# Minibinder substitutions against a DUF4404 family protein

A phenylalanine on one of the target's helices sits among leucines, isoleucines and methionines, forming the greasy surface against which the starting design laid its third helix. The target is a DUF4404 family protein from Porticoccaceae, or possibly one domain of it, and the design is an 86-residue minibinder.

Target sequence: MTSEDLKTQIQELRQQLEYASKTDSHVKDMFGSLMEDIVVLATQGPEEVDAEGVKDQLEQRATDFENRHPRIASLMRQLMDLLAKMGI

Starting design: MSRFERFLEFFLGGGDENRNPTEELIEEMSEEDLGITLLFLRAVVLAARVWLNKFPNSPRARRVRIILKIAKALVRFVERILRRRA

Predicted starting complex, target first:
Amino acid sequence: MTSEDLKTQIQELRQQLEYASKTDSHVKDMFGSLMEDIVVLATQGPEEVDAEGVKDQLEQRATDFENRHPRIASLMRQLMDLLAKMGI
Amino acid sequence: MSRFERFLEFFLGGGDENRNPTEELIEEMSEEDLGITLLFLRAVVLAARVWLNKFPNSPRARRVRIILKIAKALVRFVERILRRRA
């Protein structure tokens, strides 16, 4: 997969996010932050991504989601557990 | 083999008599939540692919490939449920 293919996939996902954000403002905020992180990863130099910052953002979003989307929050927490076990 | 790798192998190919907790969560979701989850999982897949493109020789690359496999399997699972309910 080339970096041009990755940029195209990022743009397509961003379009899907814009459509979905009309559904729920918490969804908009979560995917907006996530998409910015993905774009930074795809376009910045060879610096290592700050994995601890990603975990902190994911935990904050899981907390924001708990009341309206408890099953999605649970999934996000399961992914946080995987990241922690990766040693991040 | 670390406990982390055993846990991921259970996730990827455990016995079909018991579902993992993630599949149970997804099956109980509404179609709206499944749509949101699908977008989230696709973002995880993309993030993992971008990371692996930049750091293919990192000591963590094997673990990130496992997460990529899990996320891809979950994407397919969610897509199958949405198709079944359509």
């Amino acid at each position: 997969m080339t970096s041009e293919d990755l940029k195209t996939q990022i743009q397509e996902l961003r379009q899907q996010l814009e459509y979905a954000s009309k559904t729920d403002s918490h969804v908009k905020d979560m995917f907006g932050s996530l998409m910015e992180d993905i774009v930074v990863l795809a376009t910045q130099g060879p610096e290592e991504v700050d994995a601890e910052g990603v975990k902190d953002q994911l935990e904050q979003r899981a907390t924001d989601f708990e009341n309206r989307h408890p099953r999605i929050a649970s999934l996000m927490r399961q992914l946080m557990d995987l990241l922690a076990k990766m040693g991040i | 083999m670390s406990r982390f790798e055993r846990f991921l192998e259970f996730f990827l190919g455990g016995g079909d008599e018991n579902r993992n907790p993630t599949e149970e969560l997804i099956e109980e979701m509404s179609e709206e939540d499944l749509g949101i989850t699908l977008l989230f999982l696709r973002a995880v897949v993309l993030a993992a692919r971008v990371w692996l493109n930049k750091f293919p020789n990192s000591p963590r690359a094997r673990r990130v490939r496992i997460i990529l496999k899990i996320a891809k399997a979950l994407v397919r699972f969610v897509e199958r449920i949405l198709r079944r309910r359509a």

All structures, and all verdicts on whether a substitution helped, harmed or left binding alone, came from computation rather than measurement. Each variant was built on the current lead and compared with it. Substituted residues always belong to the binder.

## 1. Positions 29, 32 and 50

The first variant had isoleucine in place of Met29, leucine in place of Glu32 and serine in place of Val50. Met29 had rested on target Arg71 and Ile72, Glu32 on target Thr23, and Val50 on target Leu6, Leu41 and Ala42. Predicted affinity decreased sharply, and the starting design remained the lead. The complex could not be modelled reliably. Polar serine may have suited the hydrophobic patch poorly, though any of the three could have been responsible.

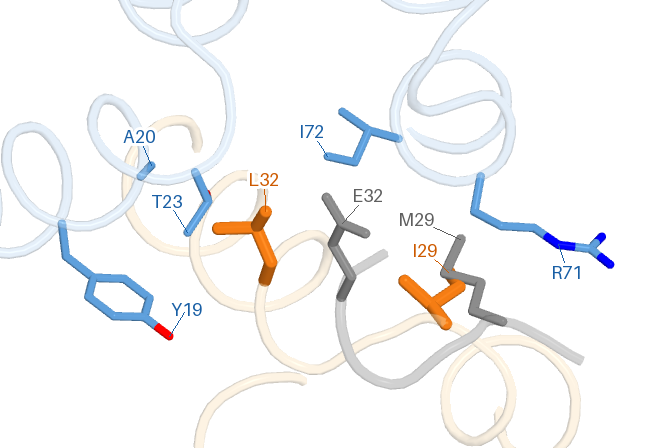
Isoleucine in place of Met29 and leucine in place of Glu32 near target Thr23, Arg71 and Ile72, with old side chains gray, new ones orange and target residues blue. Only one of the repeated predictions is pictured each time, with dashes for its possible hydrogen bonds; the text goes by what most predictions agree on, which may be fewer bonds.

## 2. Positions 39, 46 and 47

Helix 3 received asparagine in place of Leu39, valine in place of Leu46 and glycine in place of Ala47. Leu39 had touched target Gln16 and Phe31, Leu46 target Gln9, Ile10 and Ile38, and Ala47 target Ile38. The calculation disfavored the variant, which was dropped. Its placement was uncertain, but all three substitutions removed nonpolar surface, and glycine may also have weakened the helix.

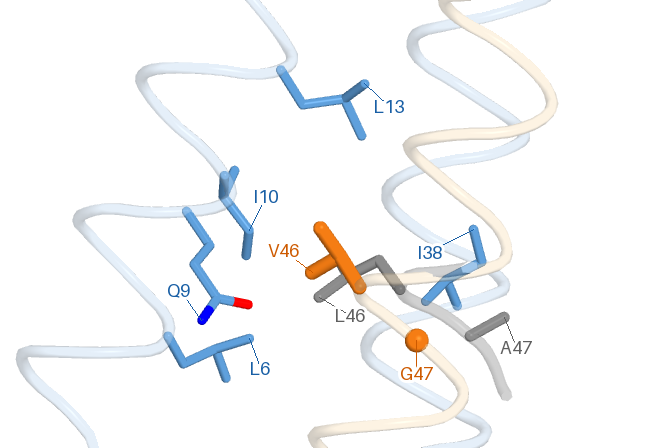
Valine in place of Leu46 and glycine in place of Ala47, with target Gln9, Ile10 and Ile38.

## 3. Positions 43 and 54

This variant carried tyrosine in place of Ala43, which had touched target Leu34, and tryptophan in place of Lys54, which had hydrogen-bonded to the backbone of target Leu41, Gln44 and Gly45. The pair was predicted to be neutral and was not kept. Tyr43 reached target Leu13, Phe31, Leu34, Met35 and Ile38, while Trp54 bonded to the backbone of target Leu41 and Ala42. Costs elsewhere may have offset the added packing: binder Asn53 left target Leu6, and binder Glu32 approached the similarly charged target Asp24.

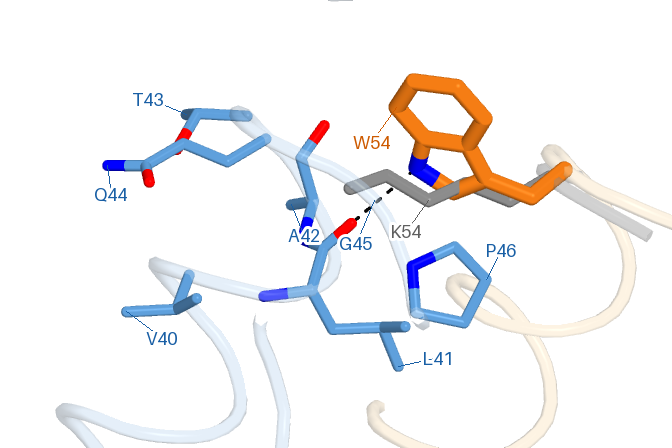
Tryptophan in place of Lys54 beside the target segment from Val40 to Pro46.

## 4. Positions 25 and 32

Glutamine in place of Leu25 was combined with alanine in place of Glu32. The leucine had lain against target Arg71 and Ser74, and the glutamate against target Thr23. A large predicted loss followed, leaving the lead unchanged. No dependable binding arrangement emerged. Helix 2 may have needed its nonpolar leucine, although Glu32 had now been replaced in two heavily disfavored variants.

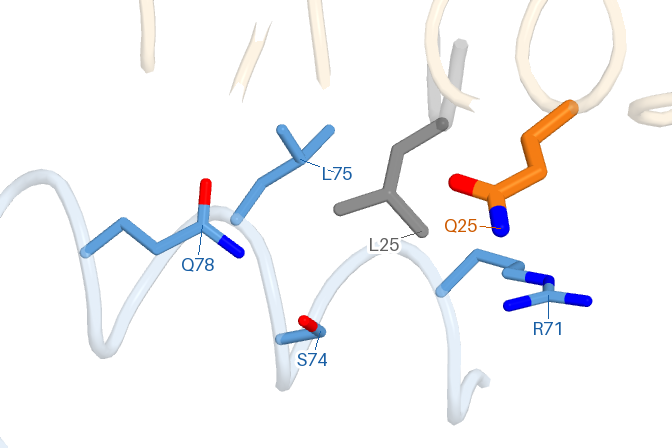
Glutamine in place of Leu25, with target Arg71, Ser74, Leu75 and Gln78.

## 5. Positions 4, 33 and 43

The substitutions were aspartate in place of Phe4, tyrosine in place of Asp33 and aspartate in place of Ala43. Phe4 had contacted target Leu82, Lys85 and Met86, Asp33 had hydrogen-bonded to target His69, and Ala43 had met target Leu34. The variant was far inferior by the score and was discarded. Its position on the target was unresolved. Putting charges against hydrophobic surfaces was a plausible cause, as was removing the histidine's partner.

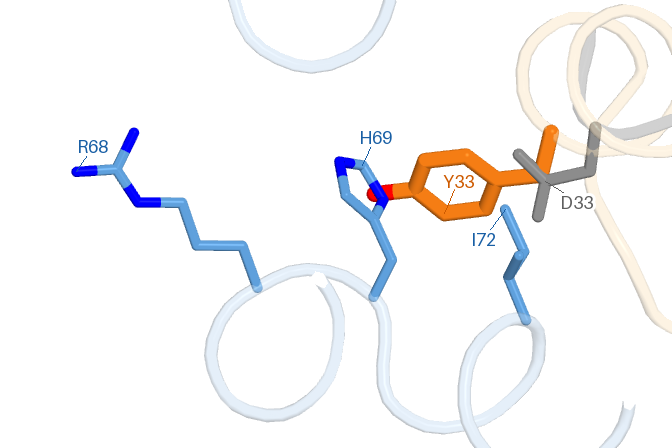
Tyrosine in place of Asp33, with target Arg68, His69 and Ile72.

## 6. Positions 25, 40 and 47

Next came phenylalanine in place of Leu25, leucine in place of Phe40 and isoleucine in place of Ala47. Phe40 had nestled among target Phe31, Leu58, Met76 and Leu79, with Leu25 on target Arg71 and Ser74 and Ala47 on target Ile38. The combination was predicted to be strongly deleterious and was set aside. It yielded no trustworthy complex. All three positions stayed hydrophobic, so shape probably mattered, and leucine may have underfilled the phenylalanine's pocket.

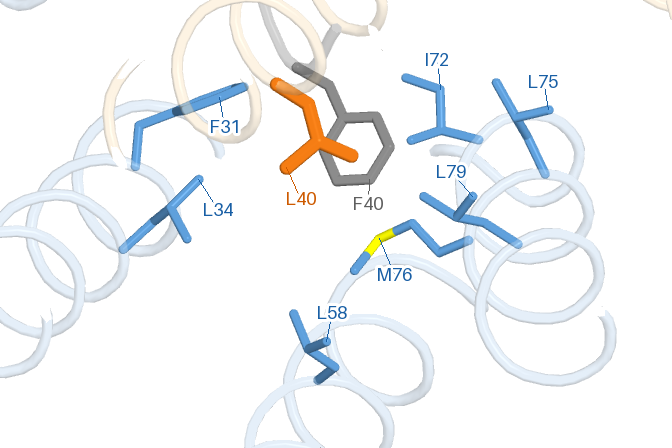
Leucine in place of Phe40 among target Phe31, Leu58, Met76 and Leu79.

## 7. Position 28

The only substitution was alanine in place of Glu28, a helix 2 residue that had formed a salt bridge with target Arg71. Predicted affinity increased, and this variant became the current lead. Ala28 still touched the arginine. Binder Ile36 and Leu39 gained target Leu17, while binder Leu46 lost target Ile10 and Ile38. These exchanges did not clearly explain the gain, but exposed salt bridges often contribute little, and alanine favors helix formation.

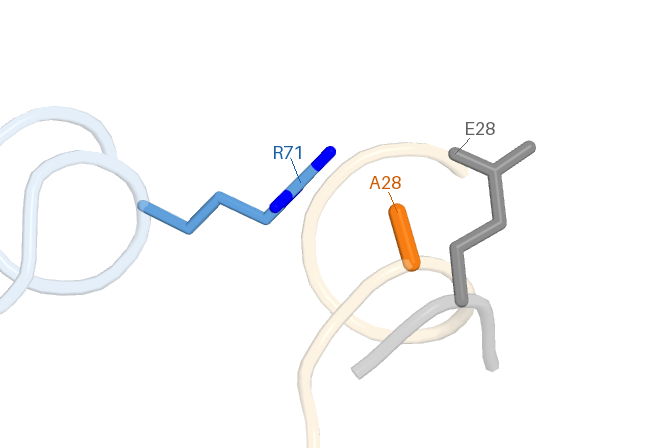
Alanine in place of Glu28 beside target Arg71.

## 8. Position 50

This variant had isoleucine in place of Val50, which in the current lead contacted target Met1 and Leu6. It was inferior by the score, so valine stayed. Ile50 touched target Leu6, Ile10 and Ala42, and binder Ile36 and Leu39 lost their recent contacts with target Leu17. The extra methyl group may have shifted the seating of helix 3.

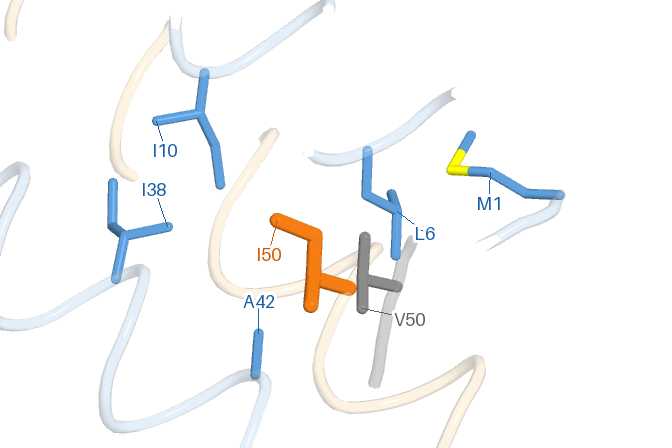
Isoleucine in place of Val50, with target Met1, Leu6, Ile10 and Ala42.

## 9. Positions 47 and 63

Phenylalanine in place of Ala47 accompanied lysine in place of Arg63. The alanine had only grazed target Leu6, Ile38 and Ala42, while the arginine, on helix 4, had hydrogen-bonded to the backbone of target Met86. The calculation favored the pair, and both were carried forward. Phe47 lay against target Asp37, Ile38, Leu41 and Val49, and Lys63 kept the backbone bond while adding target Ile88. Binder Arg42 also bonded to target Gln16. The ring plausibly filled vacant space, although its contribution was not isolated.

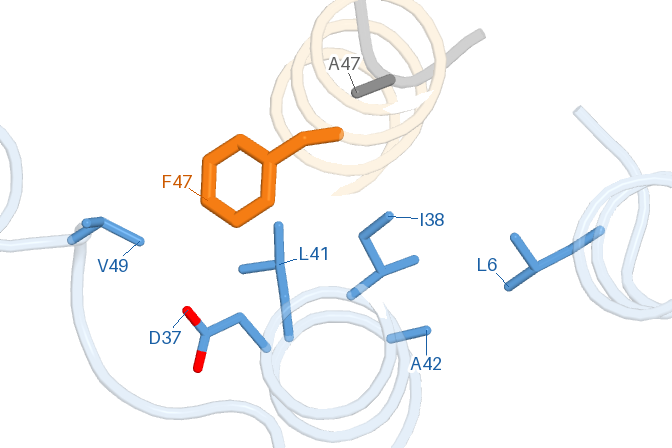
Phenylalanine in place of Ala47, with target Asp37, Ile38, Leu41 and Val49.

## 10. Position 40

Tyrosine in place of Phe40 added a hydroxyl to a ring surrounded by target Met30, Phe31, Leu34 and Leu79. Predicted affinity decreased steeply, and phenylalanine was retained. Tyr40 exchanged target Leu79 for Leu58 and Met76, and binder Lys63 and Ile67 lost hold of target Met86. The hydroxyl found no hydrogen-bond partner on the target, so burying it was probably costly.

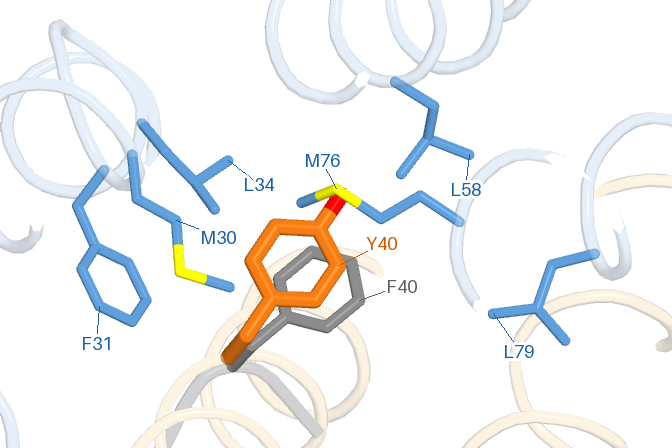
Tyrosine in place of Phe40 among target Met30, Phe31, Leu34, Leu58, Met76 and Leu79.

## 11. Positions 46, 60 and 67

The variant combined tyrosine in place of Leu46, methionine in place of Arg60 and leucine in place of Ile67. Leu46 had touched target Met1, Leu6, Gln9 and Ile38, Arg60 had formed a salt bridge with target Glu48, and Ile67 had contacted target Leu83 and Met86. The result was a large predicted loss, and none was kept. Tyr46 gained target Leu13 but left Met1 and Ile38, Met60 made no lasting contact, and Leu67 held only target Leu83. Losses at all three sites may have added up.

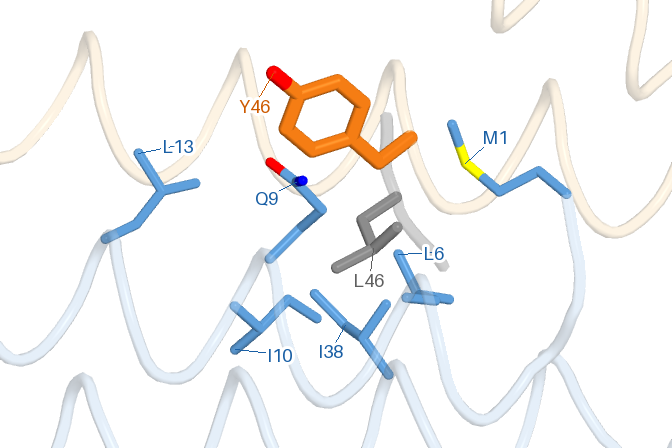
Tyrosine in place of Leu46, with target Met1, Leu6, Gln9, Leu13 and Ile38.

## 12. Positions 63 and 67

Helix 4 received phenylalanine in place of Lys63 and valine in place of Ile67. Both original residues had touched target Met86, the lysine also reaching Ile88 and the isoleucine Leu83. The calculation strongly disfavored the variant, and the current lead stood. Both new residues contacted only target Met86. The likely reasons were that phenylalanine could not donate the hydrogen bond to its backbone and that valine was too short to reach target Leu83.

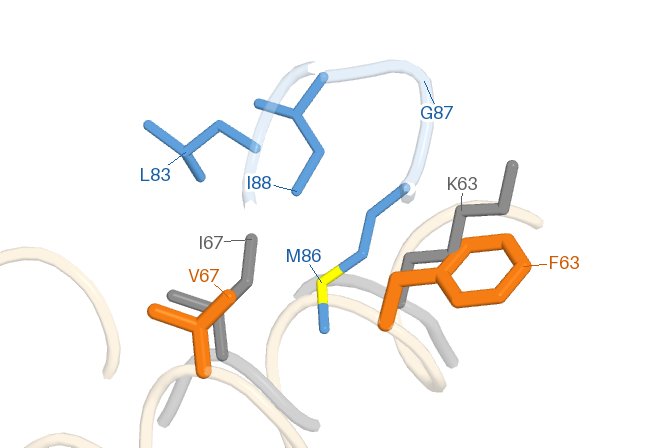
Phenylalanine in place of Lys63 and valine in place of Ile67, with target Leu83, Met86 and Ile88.

## 13. Positions 43, 46 and 54

This variant had glutamate in place of Ala43, methionine in place of Leu46 and asparagine in place of Lys54. Ala43 had brushed target Leu13, Leu34 and Ile38, Leu46 had covered target Met1, Leu6, Gln9 and Ile38, and Lys54 had bonded to the backbone of target Leu41. The set was predicted to be highly deleterious and was abandoned. No credible complex was obtained. As in variant 5, an acid at position 43 was a suspect, given its nonpolar surroundings.

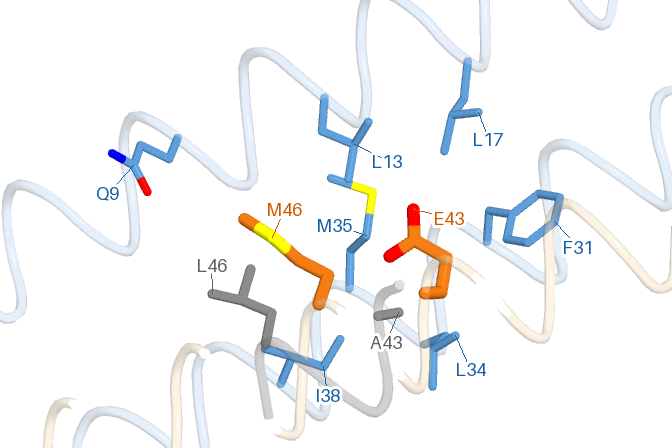
Methionine in place of Leu46 and glutamate in place of Ala43, with target Leu13, Leu34 and Ile38.

## 14. Positions 25, 28 and 63

Glutamate in place of Leu25 was joined by two reversions, glutamate in place of Ala28 and arginine in place of Lys63. Leu25 had touched target Arg71, Ser74 and Leu75, Ala28 target Arg71, and Lys63 target Met86 and Ile88. The variant was greatly inferior by the score and went no further. It could not be placed with confidence. Both reverted residues had been tolerated in the starting design, which pointed tentatively to the loss of Leu25.

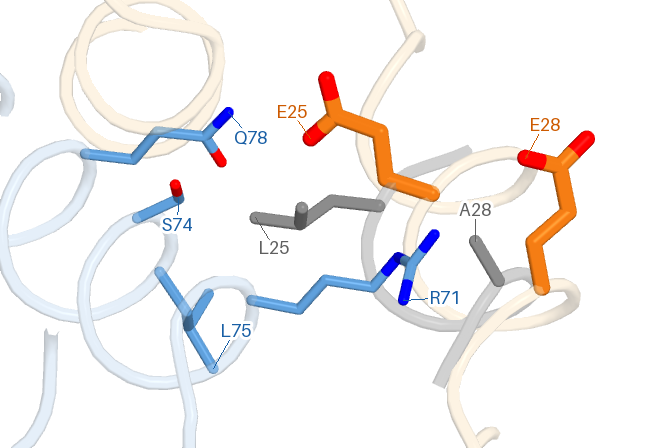
Glutamate in place of Leu25 and of Ala28, laid onto the earlier design's pose, with target Arg71, Ser74, Leu75 and Gln78.

## 15. Positions 8, 64 and 67

The substitutions were aspartate in place of Leu8, isoleucine in place of Val64 and phenylalanine in place of Ile67. Only Ile67 had made steady contact, with target Leu83 and Met86. Together they were predicted to be beneficial, and all three entered the current lead. Phe67 extended its reach to target Leu82, Ile64 grazed target Ile88, and Asp8 stayed clear of the target. Broader coverage of this hydrophobic patch was the likeliest explanation, though the ring was not tested alone.

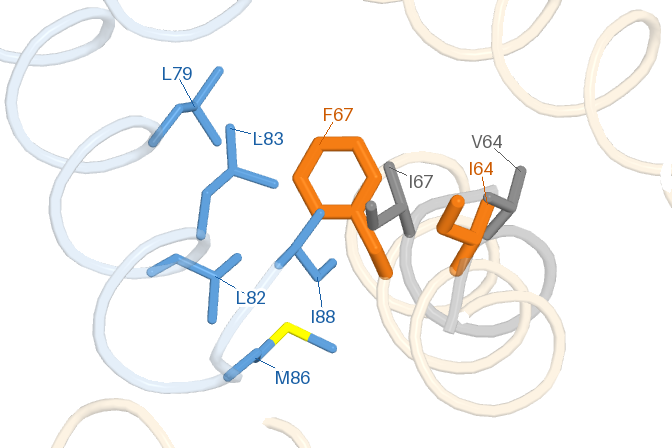
Phenylalanine in place of Ile67 and isoleucine in place of Val64, with target Leu82, Leu83, Met86 and Ile88.

## 16. Positions 3 and 50

Leucine in place of Arg3 was paired with isoleucine in place of Val50. The arginine had no stable target contact, and the valine now lay against target Leu41 and Ala42. Predicted affinity decreased, and neither was adopted. Leu3 touched target Met86 and Ile50 added target Leu6, but binder Phe40 lost target Leu34. That same contact had been lost in variant 8, again suggesting that isoleucine disturbed the fit of helix 3.

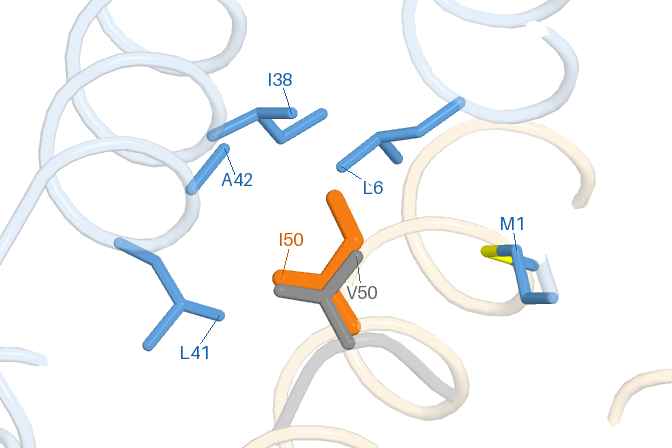
Isoleucine in place of Val50, with target Leu6, Leu41 and Ala42.

## 17. Positions 3, 35 and 39

Leucine in place of Arg3 was combined here with asparagine in place of Gly35 and phenylalanine in place of Leu39. Of the original residues, only Leu39 had consistently touched the target, at Gln16, Leu17 and Phe31. The combination gave a predicted gain and became the current lead. Phe39 kept those partners and added target Leu13 and Met35, Asn35 met target Tyr19, and Leu3 made no steady contact. Binder Glu32 also hydrogen-bonded to target Thr23. Fuller packing by the ring and the removal of a flexible glycine from the helix could both have helped.

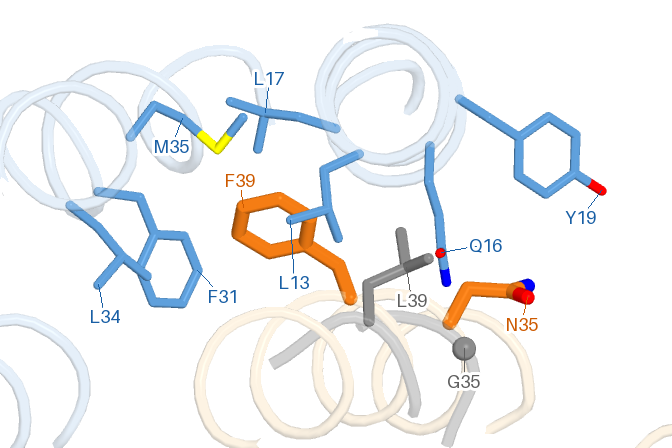
Phenylalanine in place of Leu39 and asparagine in place of Gly35, with target Leu13, Leu17, Tyr19, Phe31 and Met35.

## 18. Positions 33, 47 and 55

This variant carried tyrosine in place of Asp33, tyrosine in place of Phe47 and lysine in place of Phe55. Asp33 had bonded to target His69, Phe47 had contacted target Asp37, Ile38 and Leu41, and Phe55 had rested on target Glu47 and Glu48. The calculation disfavored it heavily, and the lead was unchanged. Tyr33 touched the histidine without bonding, Lys55 had no lasting partner, and Tyr47 moved toward target Leu58, Leu83 and Ile88. Binder Thr22 also lost its bond to target Gln78, suggesting that the interface had shifted broadly.

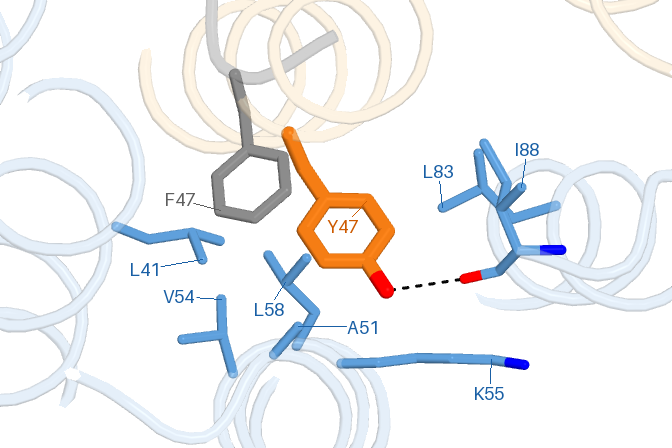
Tyrosine in place of Phe47, with target Leu41, Val54, Leu58, Leu83 and Ile88.

## The final design

Variant 17 was the best design overall, accumulating the substitutions of variants 7, 9, 15 and 17. It was far superior to the starting design by the score, and its interface was modelled with confidence.

Final design: MSLFERFDEFFLGGGDENRNPTEELIEAMSEEDLNITLFFLRAVVLFARVWLNKFPNSPRARKIRIFLKIAKALVRFVERILRRRA

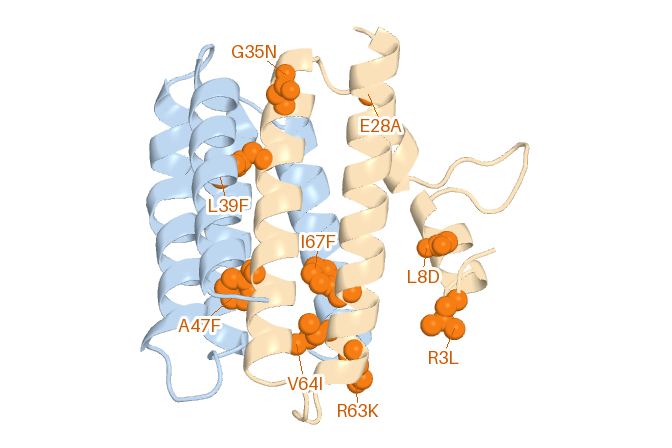
The final complex, with the target pale blue, the binder pale orange and side chains that differ from the start as orange spheres.

## What the target wants from a binder

The predictions favored a hydrophobic face on helix 3. Binder Ile36, Phe39 and Phe40 surrounded target Phe31, while Leu46, Phe47 and Val50 covered target Leu6, Ile38 and Leu41. Single substitutions gave the clearest preferences: phenylalanine over tyrosine at position 40, valine over isoleucine at 50, and alanine over glutamate at 28. Phenylalanines at 39, 47 and 67 each arrived with other substitutions, but all broadened nonpolar packing in favored variants.

At the margins, the favored designs kept binder Leu25 against target Arg71 and Leu75, and Phe67 against target Leu82, Leu83 and Met86. They also kept polar partners, with binder Glu32 at target Thr23, Asp33 at target His69, and lysines at 54 and 63 bonding to the target's backbone.

The calculations argued against a hydroxyl on the ring at position 40 and extra bulk at 50. Less certainly, since the evidence came from combined substitutions, they disfavored acids at 43, polar residues at 25, tyrosine at 33 and the loss of a hydrogen-bond donor at 63.